User: The target is the T6SS transcription factor RovC-like DNA binding domain-containing protein from Sphingomonadaceae.

Target sequence: MMSGKHFEDRAPDPPQLTVYDEEHLADYLRLLDADDDGTDWRDIAVRIFGIDPAAEPERAQEMHASHLARARWMTEVGYAWLLGPLATKQR

Starting nanobody, numbered sequentially along the chain: QVQLQESGGGLVQPGGSLRLSCAASGSISGLSLMGWYRQPPGKQREWVATIFRGDITVYADSVKGRFAISRDNAKNTVYLQMNDLKPEDTAVYYCNARKGNTRSWGQGTQVTVSS

Modelled complex:
């Protein structure tokens, strides 16, 4: 039996990697793939976040937009933190 | 532009193992991640596994504990070790790389798990 993961209504926004990010790496990849494939955000909200966009349109839109933005940050900046915050940037 | 070439696919019995390779024609040092996807017959392409810089790996639930992704930066190659294969793993397997918002795909290699 599959169960959904816990998602915050907004993805974290600090300049460093968080535990939440590490727990949601696979979900970030799914979001990036869906975005690249042109999947409608309403379908993404159901499939990834398990939330009904017709019942909770503002929450679903914010959840999708913030997590997608965080996923993009991961591909551009956040991966450096997976090596340790000090290993690549201060040495 | 990175070009990707998969190899190692084939026919195997349930419970068997295969190792897929993905050779890159260009440098992989600037890539944020590389991974494997698969397209089962008549279905949409689905994510299988990803390896980030620093050898952090993530897997789809359906393959956790059975598949292992790794890479060899000196050979510009990513591997997918597939163990305890099941008929449901039958698919064309594609290698993928991402640099920023740009994805690169290989041509695919067929894996068939048949009793």

Expert: Every structure and binding outcome here comes from computation, not from experiment.

User: Would you expect Phe52→Tyr + Lys99→Arg to help this nanobody engage the target?

Expert: Yes, it is predicted to help, and this version becomes the current lead. In CDR2, Phe52 lies against the target's Leu29, Tyr79 and Leu82. With tyrosine the pose shifts, and the ring meets Leu25, Met74 and Leu82, still a hydrophobic setting suited to an aromatic side chain. The binder's Asn101 also gains a hydrogen bond to the target's Glu76. Position 99, in CDR3, makes no lasting contact as lysine or arginine. That points toward the tyrosine, but the step does not separate the mutations.

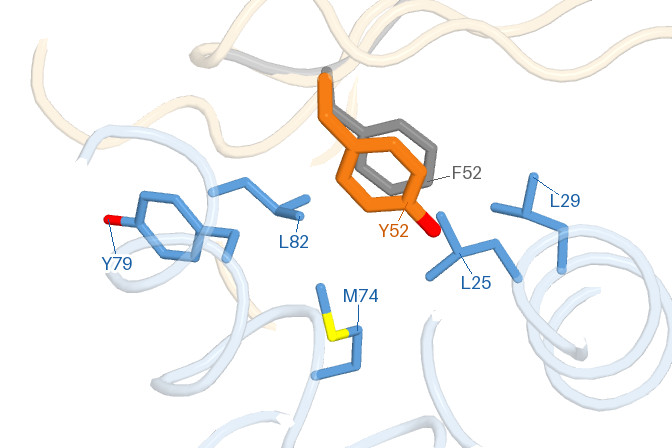
Phe52→Tyr beside the target's Leu25, Leu29, Met74, Tyr79 and Leu82, with the old side chain gray, the new one orange and target residues blue. Each close-up shows one of several predicted models, with close polar atoms joined by dashes; only those that persist from model to model count as bonds in the text.

User: Compared with the current lead, does Leu33→Asp + Arg103→Trp improve binding?

Expert: No, predicted binding declines sharply, and no reliable pose emerges. Arg103, in CDR3, forms salt bridges with the target's Asp33, Asp36 and Asp37, which neutral tryptophan cannot replace. Leu33, in CDR1, only grazes the target's Leu29 and Thr75, but aspartate there would add negative charge facing an already acidic surface. Either change could be responsible.

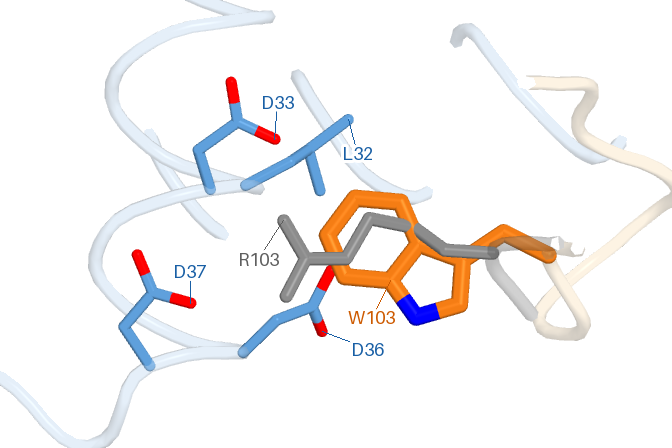
Arg103→Trp laid onto the earlier design's pose, near the target's Asp33, Asp36 and Asp37.

User: Does Leu31→Val + Arg98→Leu strengthen or weaken the complex?

Expert: It is predicted to weaken it greatly, leaving the binder's placement uncertain. Arg98, in CDR3, rests against the target's Leu32 and pairs its charge with Asp33 and Asp36. Leucine offers the hydrocarbon without the charge. Since the binder's Leu31 in CDR1 only brushes the target's Tyr79, the arginine is the likelier loss.

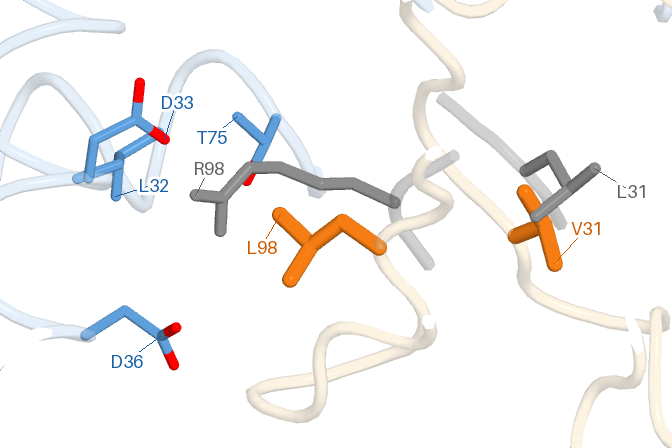
Arg98→Leu and Leu31→Val, with the target's Leu32, Asp33, Asp36 and Thr75.

User: What's Ser32→Asp + Arg98→Leu likely to do to binding?

Expert: Likely diminish it severely, again with no dependable pose. Ser32, in CDR1, hydrogen-bonds to the backbone of the target's Thr75 and sits against Thr75 and Tyr79. Aspartate would bring a charge into that close fit while the Arg98 salt bridges disappear too, so its own effect is unclear.

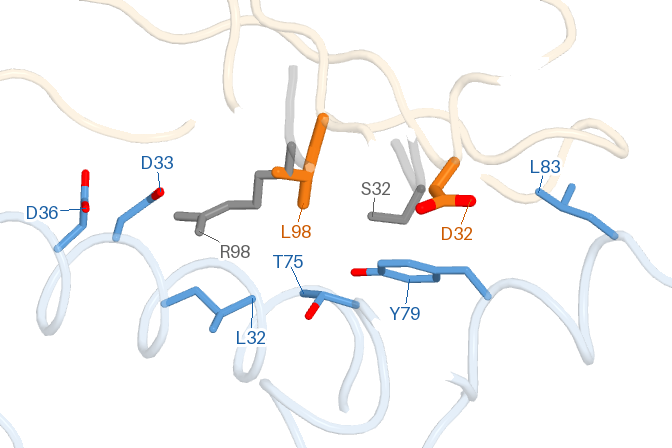
Arg98→Leu and Ser32→Asp, with the target's Asp33, Asp36, Thr75 and Tyr79.

User: Consider Arg98→Asn alone. Does it raise, lower or preserve binding?

Expert: It lowers predicted binding a great deal, and the complex cannot be modelled with confidence. This step isolates position 98. Asparagine is polar but short and neutral, so the likely requirement is arginine's reach past the target's Leu32 and its positive charge for Asp33 and Asp36.

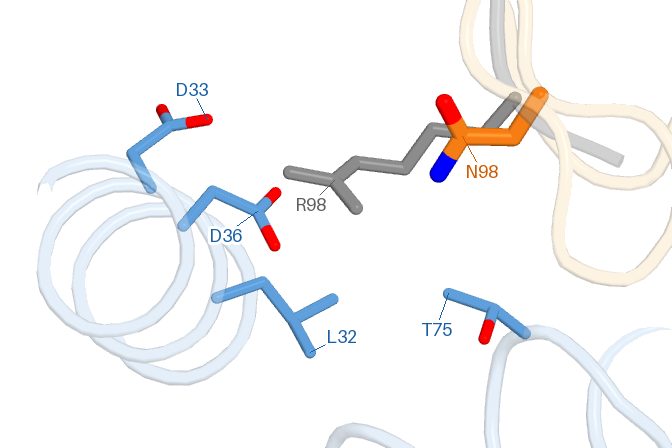
Arg98→Asn laid onto the earlier design's pose, near the target's Leu32, Asp33 and Asp36.

User: Would you expect Ser32→Arg to help the binder engage?

Expert: No, it should hinder engagement. Arginine still touches the target's Tyr79 but gives up serine's hydrogen bond and packing with Thr75. The binder's Leu33 settles against Thr75, while its Asn101 loses the bond to the target's Glu76. The long side chain probably fits poorly where serine tucks in, even on an acidic target.

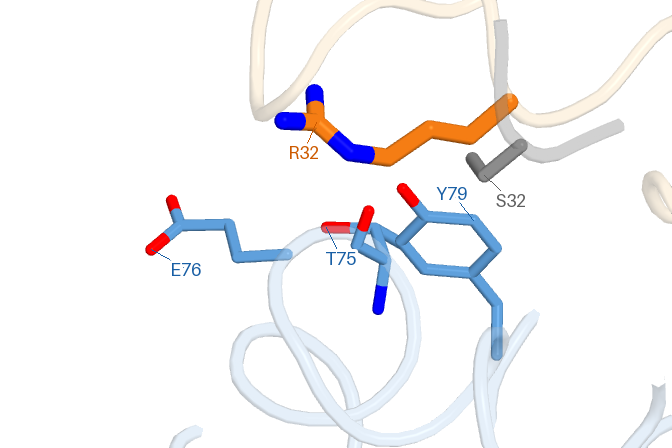
Ser32→Arg beside the target's Thr75, Glu76 and Tyr79.

User: Against the current lead, does the Gly54→Ala version bind better?

Expert: No, modelled binding declines. Gly54, in CDR2, just skims the target's Leu82 and Leu83, and alanine makes fuller contact with both. That looks favorable, so the contacts do not explain the result. The loop may need a backbone shape that glycine adopts more easily.

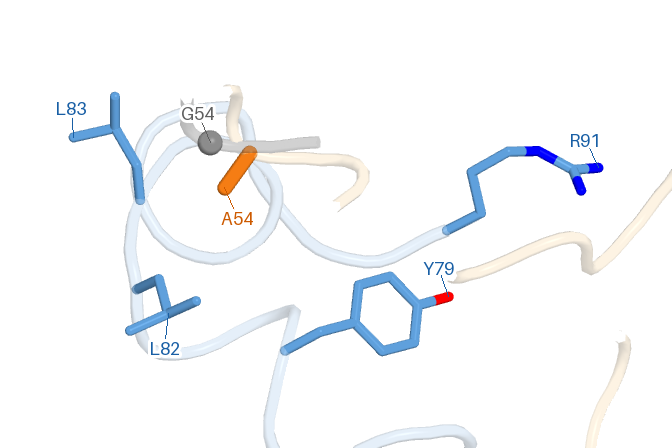
Gly54→Ala near the target's Tyr79, Leu82 and Leu83.

User: Does Gly54→Leu strengthen or weaken the complex?

Expert: It weakens it in the prediction, and no trustworthy pose is found. Leucine would seem a natural partner for the target's Leu82 and Leu83, but as with alanine, matching their chemistry may not make up for losing glycine's flexibility.

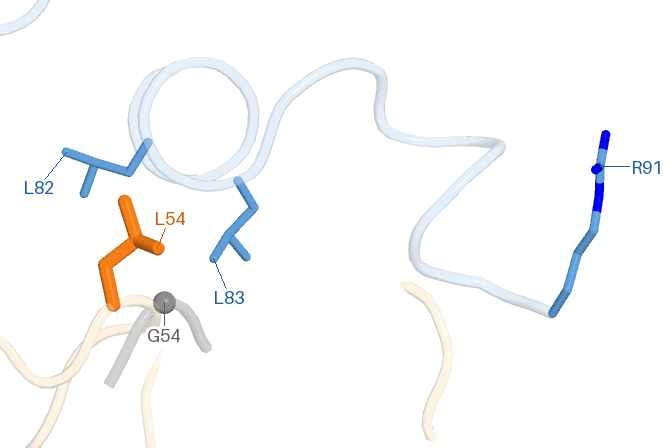
Gly54→Leu near the target's Leu82, Leu83 and Arg91.

User: What's Leu33→Met + Arg103→Trp likely to do?

Expert: Likely diminish binding a lot, with the pose unresolved. Methionine is a mild substitute for a leucine that scarcely meets the target's Leu29 and Thr75. Suspicion therefore falls on the loss of Arg103's salt bridges to the target's aspartates, though that mutation is not isolated.

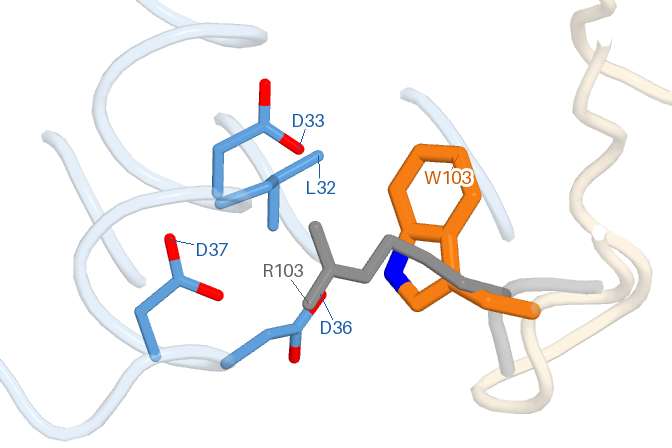
Arg103→Trp laid onto the earlier design's pose, beside the target's Leu32, Asp33, Asp36 and Asp37.

User: Consider Tyr52→Asp + Arg103→Tyr. Is binding raised, lowered or preserved?

Expert: Lowered substantially, according to the prediction, which yields no convincing pose. Aspartate puts a charge where the binder's ring lies against the target's Leu25, Met74 and Leu82, and tyrosine at 103 cannot form salt bridges. Both the hydrophobic and the charged parts of the interface are altered, so the blame cannot be divided.

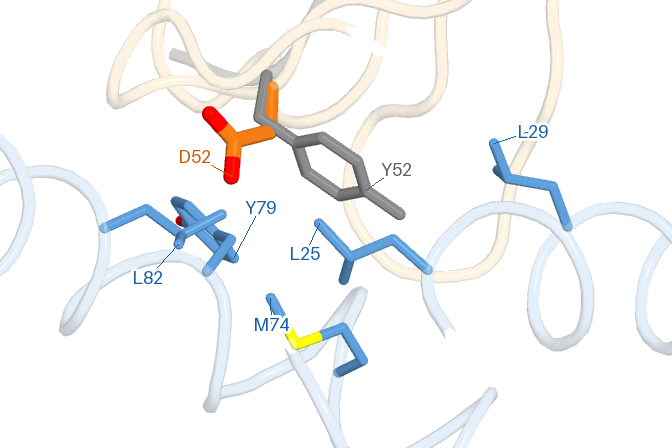
Tyr52→Asp laid onto the earlier design's pose, among the target's Leu25, Met74 and Leu82.

User: Would you expect Leu33→Ile + Gly54→Ile to help engagement?

Expert: No, it should hinder it. Both isoleucines find partners on the target, Ile33 at Thr75 and Ile54 at Tyr79 and Leu83. However, the binder's Tyr52 leaves the target's Leu25, and the hydrogen bonds from its Gly100 backbone and Asn101 to the target's Thr75 and Glu76 vanish. The new packing seems to cost the fit elsewhere.

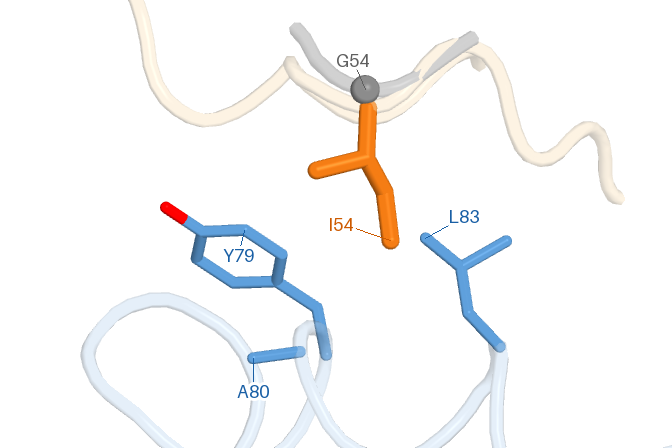
Gly54→Ile, with the old binder laid onto the new pose, near the target's Tyr79, Ala80 and Leu83.

User: Is binding improved over the current lead with Gly54→Arg?

Expert: No, computed binding declines. Arginine lies against the target's Leu83 but gains no salt bridge. A charged side chain thus fails to help where hydrophobic ones also fail, which again suggests that glycine itself matters.

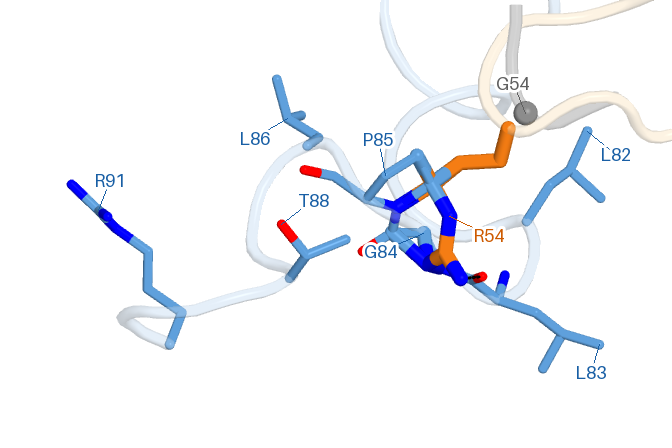
Gly54→Arg near the target's Leu82, Leu83, Leu86 and Arg91.

User: Does Ser32→Thr + Arg98→Ile strengthen or weaken the complex?

Expert: It is expected to weaken it drastically, and the binder has no well-defined placement. Threonine retains a hydroxyl like the one serine offers near the target's Thr75, whereas isoleucine cannot pair with Asp33 and Asp36. Given the result with Arg98→Asn alone, losing the arginine could be enough.

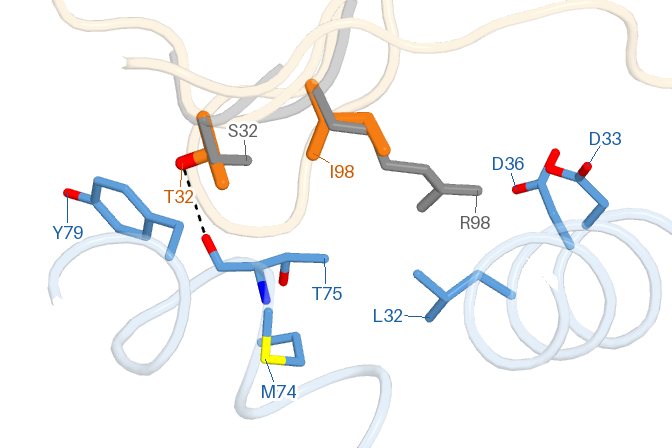
Arg98→Ile and Ser32→Thr, with the target's Asp33, Asp36, Thr75 and Tyr79.

User: What's Ser32→Tyr + Arg103→Tyr likely to do to binding?

Expert: Likely diminish it greatly, with no credible pose. A ring at 32 may crowd the target's Thr75 and Tyr79, while one at 103 leaves the aspartate cluster short of a positive partner. Every variant so far that replaces Arg103 fares badly, though each carries a second mutation.

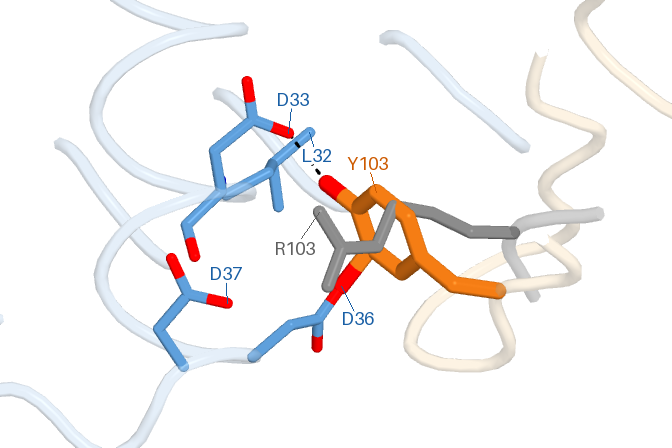
Arg103→Tyr beside the target's Asp33, Asp36 and Asp37.

User: Consider Arg53→Pro. Does it raise, lower or preserve binding?

Expert: It raises predicted binding by a large margin and joins Tyr52 and Arg99 in the new current lead. Arg53, in CDR2, contacts only the target's Tyr79, while proline nestles against Tyr79, Leu82 and Leu83. Its compact nonpolar ring suits that patch and may also stiffen the loop.

Nearby, the binder's Leu31 gains contact with the target's Ala80, its Leu33 with Tyr79, and its Tyr52 hydrogen-bonds to the backbone of the target's Leu25. The binder's Ser32 and Gly100 lose their hydrogen bonds to the target's Thr75, and Ser32 leaves the target's Tyr79, so those interactions appear dispensable in this arrangement.

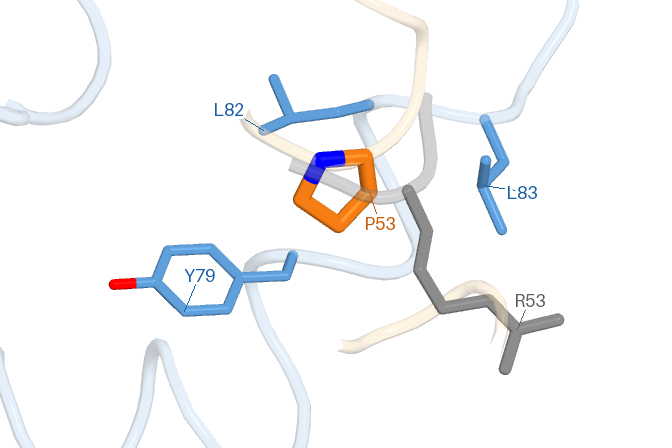
Arg53→Pro beside the target's Tyr79, Leu82 and Leu83.

User: With that proline in place, would you expect Gly54→Tyr to help?

Expert: No, it should hinder engagement. Tyrosine presses against the target's Leu82 and Leu83, which glycine only skirts, but the binder's Pro53 loses both. The neighbors seem to compete for the same surface.

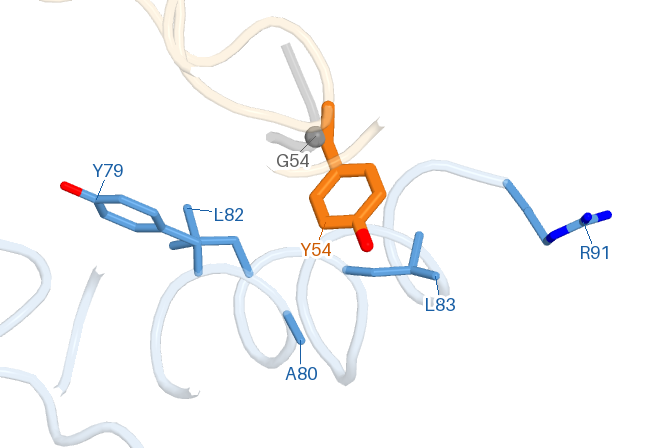
Gly54→Tyr near the target's Tyr79, Leu82 and Leu83.

User: Compared with the current lead, does Gly54→Tyr + Arg98→Trp improve binding?

Expert: No, predicted binding falls steeply. Tyr54 reaches the target's Leu82, Leu83 and Leu86, and Trp98 lies on Leu32 and Thr75 but forms no salt bridges. The binder's Ser32, Tyr52 and Gly100 regain some earlier contacts, while its Leu31, Tyr52 and Pro53 lose the target's Ala80, Tyr79 and Leu82, respectively. The drop exceeds that for Gly54→Tyr alone, suggesting that packing at 98 cannot substitute for charge.

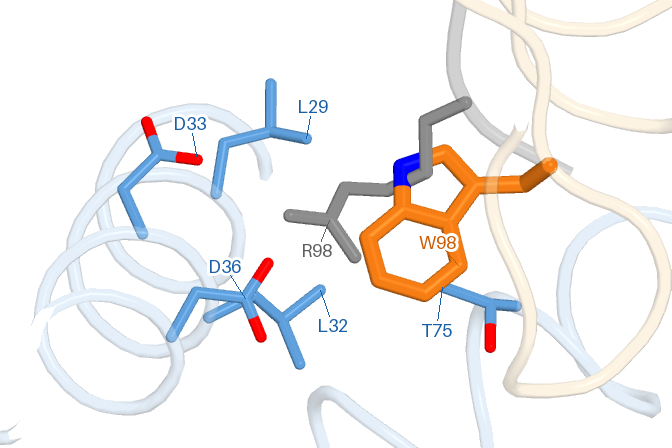
Arg98→Trp beside the target's Leu32, Asp33, Asp36 and Thr75.

User: Does Leu33→Ser + Gly54→Trp strengthen or weaken the complex?

Expert: It weakens the modelled complex severely, and the pose becomes unreliable. The binder's Leu33 now rests on the target's Tyr79, and small, polar serine would probably forfeit that. Tryptophan also forces a very bulky group in beside the binder's Pro53. Both could contribute.

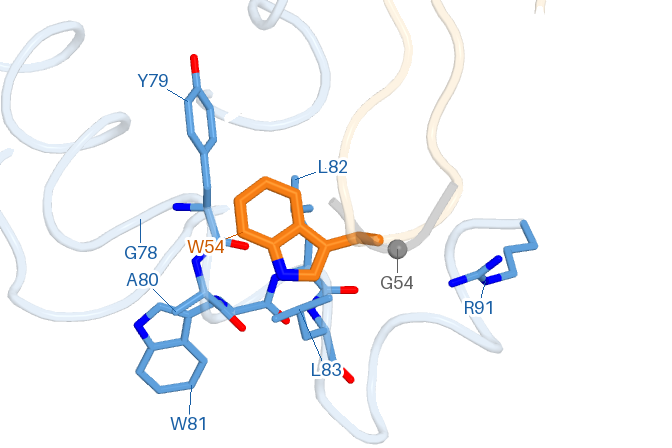
Gly54→Trp laid onto the earlier design's pose, near the target's Tyr79, Leu82 and Leu83.

User: What's Gly54→Glu likely to do to binding?

Expert: Likely diminish it a great deal. Glutamate touches the target's Leu83 without gaining a salt bridge. The binder's Val58 picks up the target's Ala26, but the gains that came with Pro53 at the binder's Leu31, Leu33 and Tyr52 are undone. A negative charge beside hydrophobic residues may add to the cost of replacing glycine.

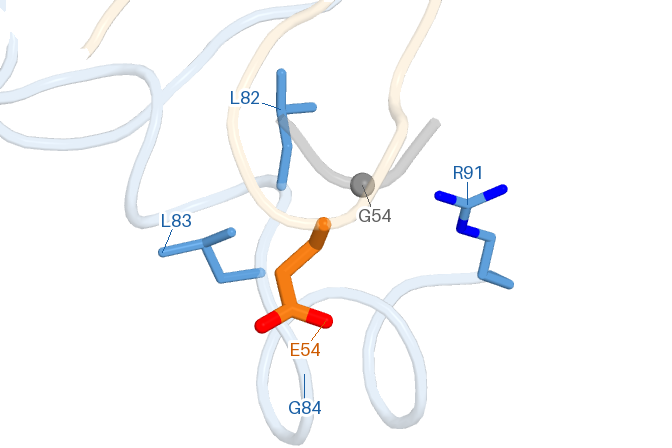
Gly54→Glu near the target's Leu82, Leu83 and Arg91.

User: Which design comes out best overall?

Expert: The one carrying Phe52→Tyr + Arg53→Pro + Lys99→Arg. It is predicted to bind far better than the starting nanobody, with a confidently modelled interface.

Its sequence is: QVQLQESGGGLVQPGGSLRLSCAASGSISGLSLMGWYRQPPGKQREWVATIYPGDITVYADSVKGRFAISRDNAKNTVYLQMNDLKPEDTAVYYCNARRGNTRSWGQGTQVTVSS

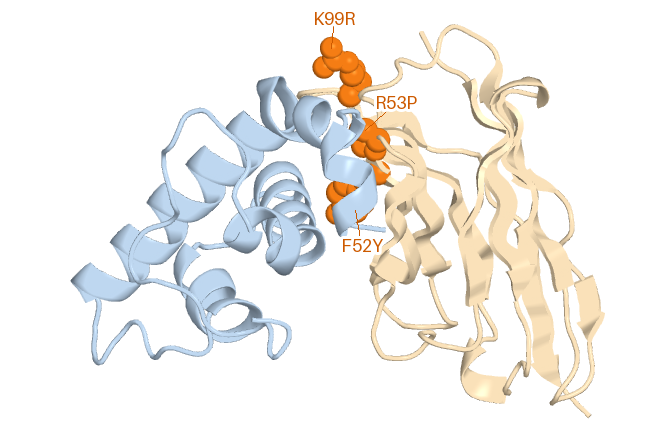
The whole final complex, with the target pale blue, the binder pale orange and the side chains that differ from the start as orange spheres.

User: What does this target want from a binder?

Expert: The predictions favor positive charge against its acidic helix and compact hydrophobic packing next to it. Arg98 and Arg103 in CDR3 supply the charge for the target's Asp33, Asp36 and Asp37. The evidence is direct for Arg98, while for Arg103 it rests on paired mutations.

In CDR2, they favor Pro53 against the target's Tyr79, Leu82 and Leu83, with aromatic Tyr52 packing alongside and hydrogen-bonding to the backbone of the target's Leu25. Nonpolar Leu31 and Leu33 in CDR1 cover the target's Ala80 and Tyr79. The binder's Tyr37 hydrogen-bonds to the target's Asp33, and its Trp47, Thr50 and Ile56 add packing around the target's Ala26, Leu29 and Leu82, although no step tests these positions.

The predictions argue against neutral replacements for Arg98 or Arg103, against a long side chain such as arginine at binder position 32, and against replacing Gly54, where every substitution tried fares worse even when it adds contact.